Nanobody replacements against a type VI secretion lipoprotein

The target is a type VI secretion lipoprotein of the VC_A0113 family, from Methylococcaceae.

Target sequence: MKRSRFVPVLSFVLLQACGSAPPAPPAPVPEPPTVVNLKISSAANLNADAIGAGAPVMLRIYQLRETSAFNSADFFSLFDKDQATLSAEMARKQELLIKPNDHLSLSLQLEPDIKTLGIFAAFRLLDNAQWRAMLPVTAHQTQTAEIKLQGNTVRVEPLQPGINKP

Starting nanobody, numbered sequentially rather than by an antibody scheme: EVQLQASGGGLVQPGGSLRLSCAASGISSRRYRRSWYRQAPGKQREVVATILGEDFTYYQDSVEGRFTISRDMAKNTVYLQMNSLKPEDTAVYFCNAEGIGRDFTEYWGQGTQVTVSS

Predicted structure:
């Protein structure tokens, strides 16, 4: 008679079975995509040819997981053998023809493990050339940057929203 | 010694085709930008087509779609396939090689005449 009145386990089970289920955990919030918007421009004197006229240049944009191979490579290691040189550091590349007096916009959606865009321009004249540049990438953000090509120089500059340029 | 030997010019009718060749000796195949230039009588020499590395190419607007530059790395030879030729393509064609790197040099082949007339 005394043991049949103790059903505390059934009360506990009834609370779980009849009670309000705990709230479902919030759905995971998706991370924003990683996006880089590039504004690419070139000067009239770009990559001058043998008669002194501005000429097109090959521009490569490497999507890099790490930067050590890109930074230590010489020009010809990138120019001739970039896949072997960059190996697992390179996820993807874009290869573009840039003409003198050109304006191009490019939007890249990147995998979250991309840390840097490596910029390589295959200039004809390498003496005092700036043929390499890097743009740091912040995961899960949209960034804008300019790539400017002039003479035998490539530069990349991040753009901040609302910054007036001189 | 570097030498560029251009060949394959000739007389053709409008709409015809020619293939120019430029064999090089004394330079590496990959480390030179290889170009075809042309010069019509009384005009400035102008670039027609360029190949960089194995297969990165670009063209003057007036020849794009009609001309194709290519190379044979083993023969160190560059070709210009010229299709749908027009009288305005009449010129002396020169091949050129421009070193990429610190030892900037440029080399020119002798011209080869291309004449397009009926």
């Amino acid at each position: 008679m005394k043991r049949s009145r103790f059903v505390p386990v059934l009360s506990f089970v009834l609370l779980q079975a009849c009670g309000s289920a705990p709230p479902a955990p919030p759905a995971p919030v998706p991370e924003p995509p990683t996006v880089v918007n590039l504004k690419i421009s070139s000067a009239a004197n770009l990559n001058a040819d043998a008669i002194g006229a501005g000429a097109p240049v090959m521009l490569r944009i490497y999507q890099l997981r790490e930067t050590s191979a890109f930074n230590s490579a010489d020009f010809f290691s990138l120019f001739d053998k970039d896949q072997a040189t960059l190996s697992a550091e390179m996820a993807r590349k874009q290869e573009l023809l840039i003409k003198p007096n050109d304006h191009l916009s490019l939007s890249l959606q990147l995998e979250p493990d991309i840390k840097t865009l490596g910029i390589f321009a295959a200039f004809r004249l390498l003496d005092n050339a700036q043929w390499r540049a890097m743009l740091p990438v912040t995961a899960h953000q949209t960034q804008t940057a300019e790539i400017k090509l002039q003479g035998n120089t490539v530069r990349v500059e991040p753009l901040q929203p609302g910054i007036n340029k001189p | 010694e570097v030498q560029l030997q251009a060949s394959g010019g000739g007389l053709v009718q409008p709409g015809g085709s020619l293939r120019l060749s430029c064999a090089a000796s004394g330079i590496s195949s990959r480390r030179y930008r290889r170009s075809w230039y042309r010069q019509a009588p009384g005009k400035q020499r102008e670039v027609v087509a360029t190949i960089l590395g194995e297969d990165f190419t670009y063209y003057q607007d007036s020849v794009e779609g009609r001309f194709t530059i290519s190379r044979d790395m083993a023969k160190n030879t560059v070709y210009l396939q010229m299709n749908s030729l027009k009288p305005e393509d009449t010129a002396v064609y020169f091949c050129n090689a421009e070193g990429i790197g610190r030892d900037f040099t440029e080399y020119w082949g002798q011209g080869t005449q291309v004449t397009v007339s009926s």

All structures and binding changes here are computed predictions, and none has been checked by measurement.

Glu98, in the binder's CDR3, forms a salt bridge with the target's Arg124 and hydrogen-bonds to the backbone of its Ala50. Is the p.Glu98Asp variant predicted to bind more tightly than the starting design? Yes, more tightly, and it becomes the parent sequence. Aspartate keeps the salt bridge but gives up Ala50 in this model. A shorter, less flexible acid may hold the arginine at lower cost.

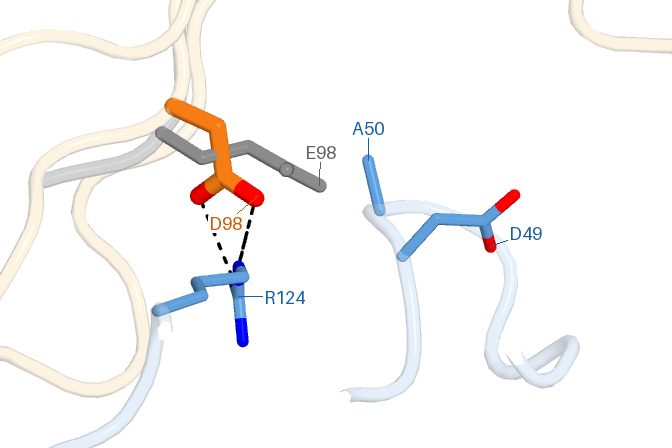
Close-up of p.Glu98Asp, old side chain gray and new one orange, with target residues Asp49, Ala50 and Arg124 in blue. Each close-up shows one of several predicted models, with close polar atoms joined by dashes; the text follows the consensus of the predictions, so the two can differ.

The binder's neighbouring Gly99 only grazes the target's Arg124. Is p.Gly99Ala a favourable change? It is predicted to be neutral, so the parent sequence stands. Alanine is just as remote, and its methyl group apparently finds nothing to grip.

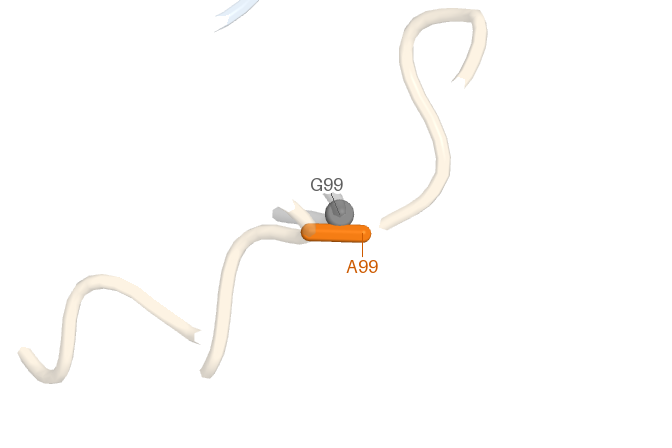
Close-up of p.Gly99Ala, with no target residue near enough to be drawn.

In CDR1, the binder's Arg33 hydrogen-bonds to the backbone of target Ala48 and lies against the target's Arg124. Is p.Arg33Tyr likely to hurt the interaction? No, it should help greatly, and we carry it forward. Tyrosine touches the target's Val57 and hydrogen-bonds to the backbone at Met58 and Ala122. The likely gain is twofold: repulsion between positive charges disappears, and an uncharged ring offers both packing and a hydroxyl.

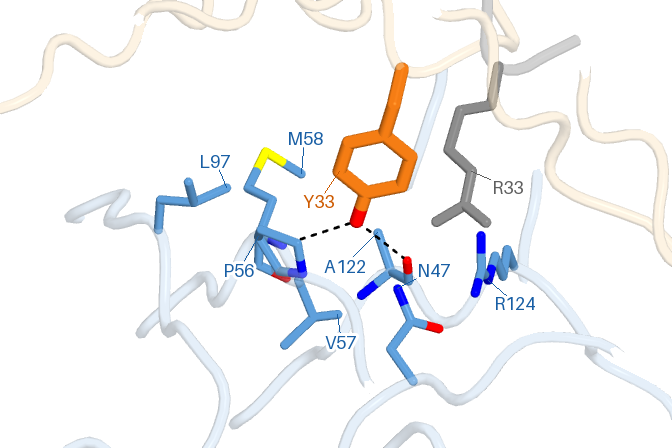
Close-up of p.Arg33Tyr, with target residues including Val57, Met58, Ala122 and Arg124.

Leu52, in the binder's CDR2, nestles against the target's Met58 and Phe79. Is the p.Leu52Phe variant a poorer binder than the parent sequence? Yes, far poorer in the prediction, and we drop it. The ring keeps both partners and reaches target Ala122, but the binder's Phe56 loses the target's Leu96 and Leu97. Extra bulk probably pushes the surrounding interface out of place.

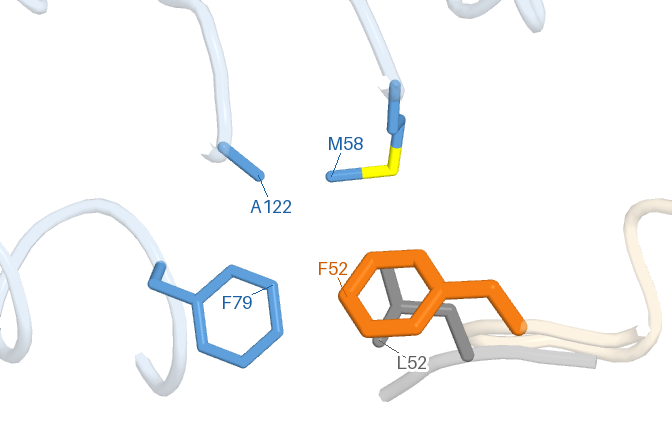
Close-up of p.Leu52Phe, with target residues Met58, Phe79 and Ala122.

Take the same leucine, still against target Met58 and Phe79. Does p.Leu52Met give tighter predicted binding? No, weaker, so leucine stays. Methionine keeps Phe79 but loses Met58. Being hydrophobic is apparently not enough, and leucine's compact, branched shape seems to matter.

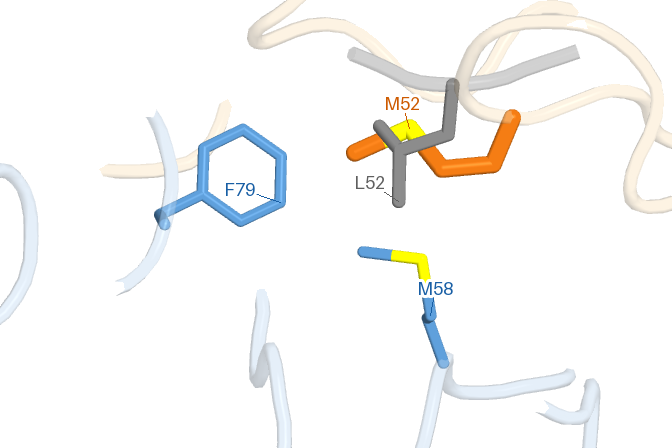
Close-up of p.Leu52Met, with target residues Met58 and Phe79.

The binder's Arg31, in CDR1, rests on the target's Phe76 and forms a salt bridge with its Asp80. Would you call p.Arg31Met favourable? The prediction is neither favourable nor harmful, and the parent sequence is unchanged. Methionine lies against target Phe76 and Phe79, so added nonpolar contact may offset the lost charge pair.

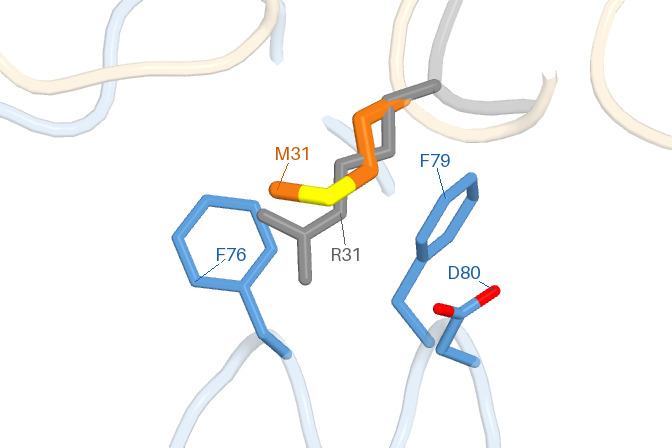
Close-up of p.Arg31Met, with target residues Phe76, Phe79 and Asp80.

Gly53, in the binder's CDR2, makes only glancing contact with target Phe79. Should we expect p.Gly53Arg to hurt? Yes, it likely does, and we keep glycine. Arginine leans on Phe79 and gains a salt bridge with the target's Glu95, but it also approaches the target's Arg60 and Lys93. Repulsion from these positive neighbours plausibly outweighs the attraction.

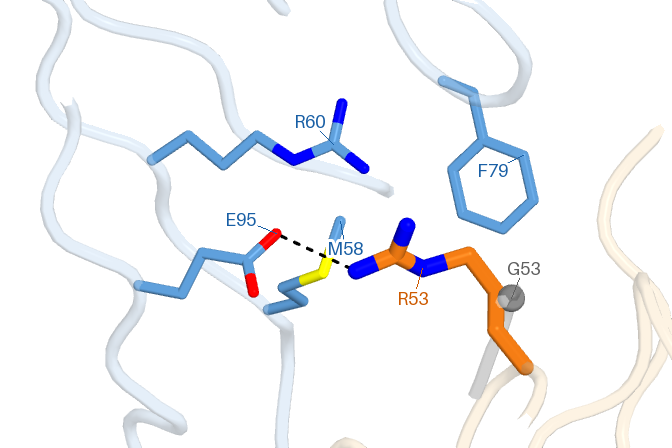
Close-up of p.Gly53Arg, with target residues Met58, Arg60, Phe79 and Glu95.

Return to the binder's Arg31, beside target Phe76 and paired with Asp80. Is the p.Arg31Tyr variant a poorer binder? No, it is predicted to be equivalent, and arginine remains. Tyrosine contacts the target's Phe76, Phe79 and Asp80, hydrogen-bonding to the last. This looks like an even exchange for the salt bridge.

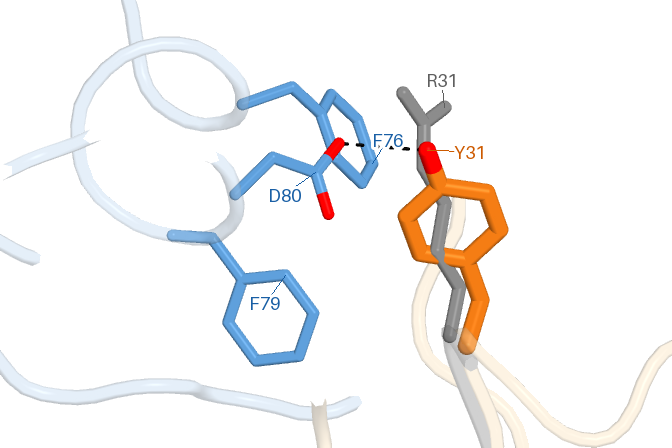
Close-up of p.Arg31Tyr, with target residues Phe76, Phe79 and Asp80.

The binder's Tyr58, in CDR2, touches the target's Leu97 and hydrogen-bonds to its Lys99. Is p.Tyr58Asp predicted to tighten binding? No, it weakens it and is set aside. Aspartate touches both residues but forms no salt bridge with the lysine, which pairs with the binder's Asp61 instead. An unpaired charge against a leucine is probably costly.

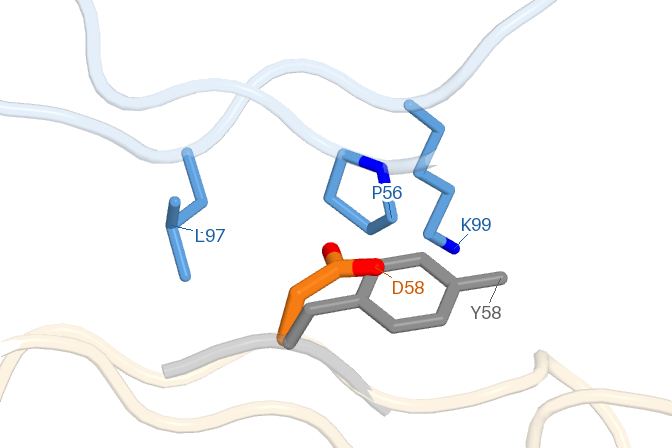
Close-up of p.Tyr58Asp, the old binder laid onto the new pose, with target residues Pro56, Leu97 and Lys99.

Consider again the binder's Leu52, against target Met58 and Phe79. Is p.Leu52Tyr favourable? No, it is predicted to be strongly unfavourable, and the parent sequence holds. Tyrosine keeps only Phe79, while the binder's Tyr33 slips off target Val57. As with phenylalanine, the ring seems too large for the space.

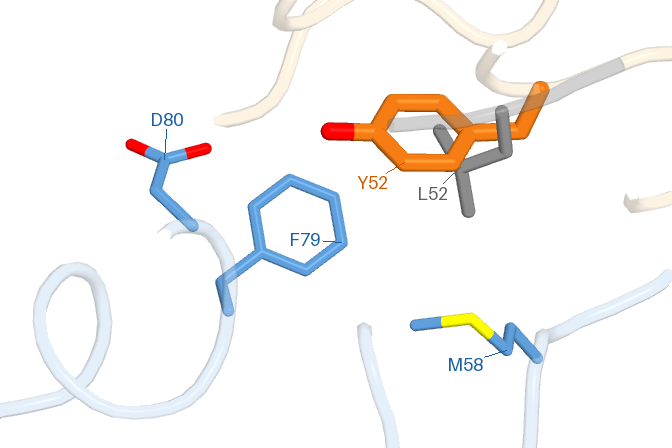
Close-up of p.Leu52Tyr, with target residues Met58, Phe79 and Asp80.

The binder's Tyr58 still touches target Leu97 and hydrogen-bonds to Lys99. Is p.Tyr58Pro likely to damage the interaction? No, it should help, and this variant becomes the parent sequence. Proline fits against the target's Pro56 and Leu97. The pose also shifts: the binder's Tyr37 gains a hydrogen bond to target Asp49, while its Tyr33 exchanges target Val57 and Met58 for Arg124. A compact nonpolar ring probably suits this patch, though the repositioning may share the credit.

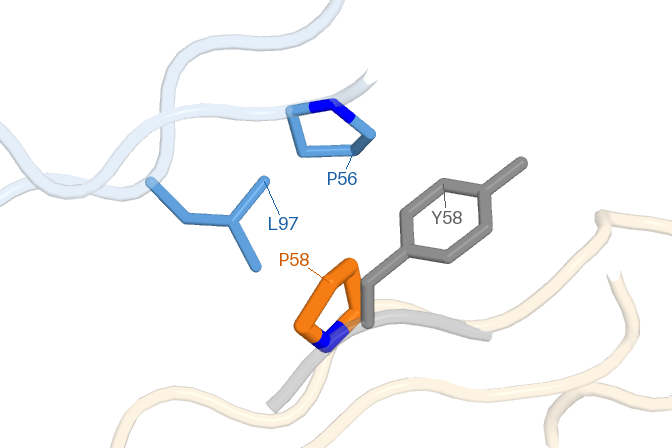
Close-up of p.Tyr58Pro, the old binder laid onto the new pose, with target residues Pro56 and Leu97.

Phe104, in the binder's CDR3, lies across the target's Asp49, Ala50 and Arg124. Does p.Phe104Tyr make a poorer binder? No, an equivalent one by prediction, so phenylalanine stays. Tyrosine adds hydrogen bonds to the target backbone at Asp49 and Ala50. These may merely replace bonds to water, leaving no net gain.

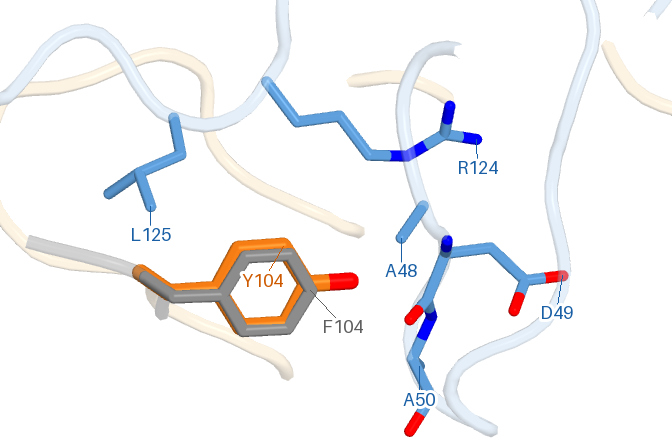
Close-up of p.Phe104Tyr, with target residues including Asp49, Ala50 and Arg124.

Further along CDR3, the binder's Glu106 touches target Ala50. Is the p.Glu106Asn variant expected to bind more tightly? No, just as tightly, and we leave it behind. Asparagine keeps that contact, although the binder's Phe104 moves over to target Leu125. The negative charge appears dispensable here.

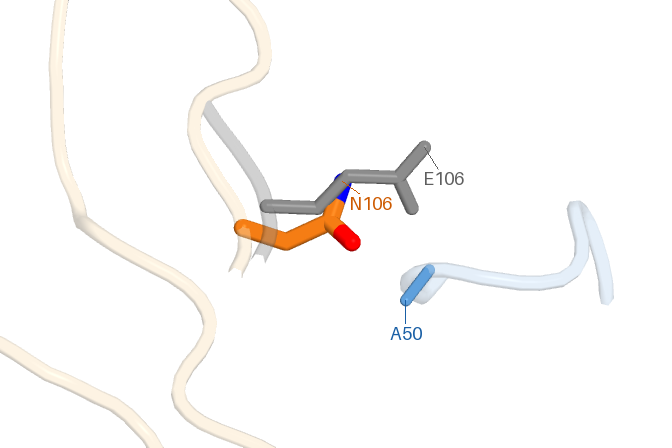
Close-up of p.Glu106Asn, with target residue Ala50.

The binder's Ile100, also in CDR3, sits among the target's Phe75, Phe76, Phe79 and Leu126. Is p.Ile100Tyr a favourable replacement? No, the predicted loss is large, and isoleucine is retained. Tyrosine reaches target Phe123 and Arg124 but loses Phe79, and the binder's Gly101 loses its backbone hydrogen bond with Arg124. The larger, more polar side chain probably fits this hydrophobic pocket badly and displaces the loop.

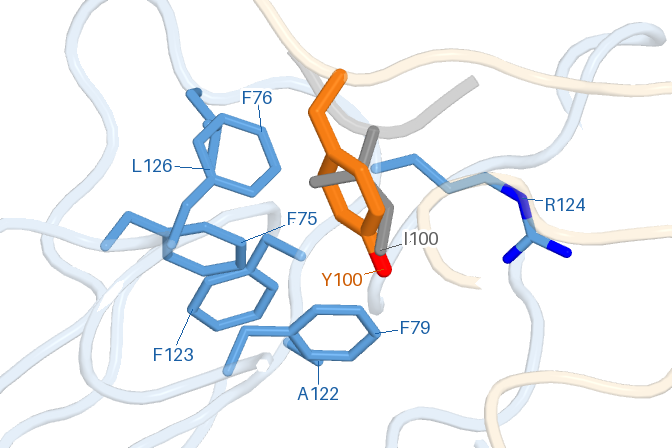
Close-up of p.Ile100Tyr, with target residues including Phe75, Phe76, Phe79, Arg124 and Leu126.

The binder's Arg31 now touches target Phe76 and Phe79 while pairing with Asp80. Is p.Arg31His likely to hurt? No, predicted binding stays about the same, and so does the parent sequence. Histidine touches the same residues, with a hydrogen bond in place of the salt bridge. The position seems tolerant of varied side chains that can lie on those rings.

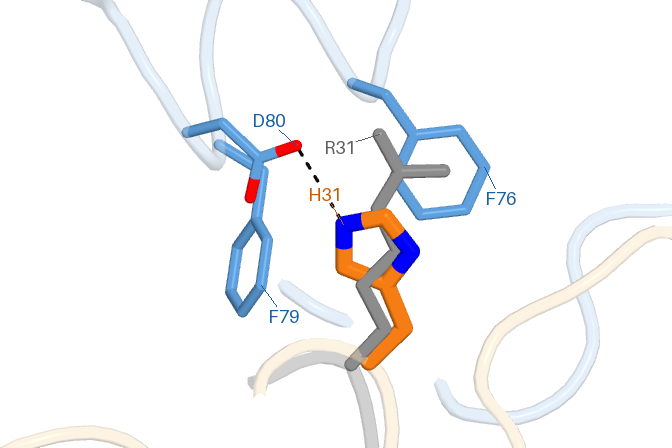
Close-up of p.Arg31His, with target residues Phe76, Phe79 and Asp80.

The best design overall is p.Arg33Tyr/Tyr58Pro/Glu98Asp, predicted to bind far better than the start, with a confidently modelled interface.

Final sequence: EVQLQASGGGLVQPGGSLRLSCAASGISSRRYYRSWYRQAPGKQREVVATILGEDFTPYQDSVEGRFTISRDMAKNTVYLQMNSLKPEDTAVYFCNADGIGRDFTEYWGQGTQVTVSS

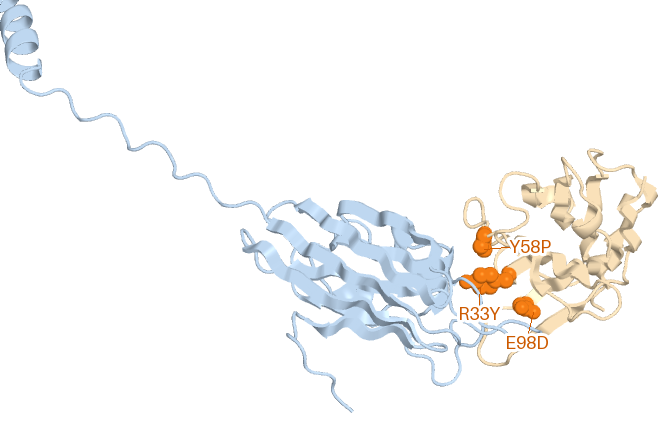
The whole final complex, target pale blue and binder pale orange, with side chains that differ from the start as orange spheres.

What, then, does this target want? The predictions favour close-fitting aliphatic side chains on its hydrophobic surface: binder Ile100 among target Phe75, Phe76, Phe79 and Leu126, and binder Leu52 against target Met58 and Phe79. Nearby, they favour proline at binder position 58, which joins the binder's Phe56 on target Pro56 and Leu97.

Around the target's Arg124, they favour a short acid at binder position 98 and tyrosine rather than arginine at 33, with the binder's Gly101 bonding backbone to backbone. Binder positions 31, 99, 104 and 106 tolerate the replacements tried without gaining from them. The things to avoid in the binder, by these predictions, are aromatic rings or methionine at 52, tyrosine at 100, aspartate at 58, and arginine at 33 or 53, where it meets the target's own positive charges.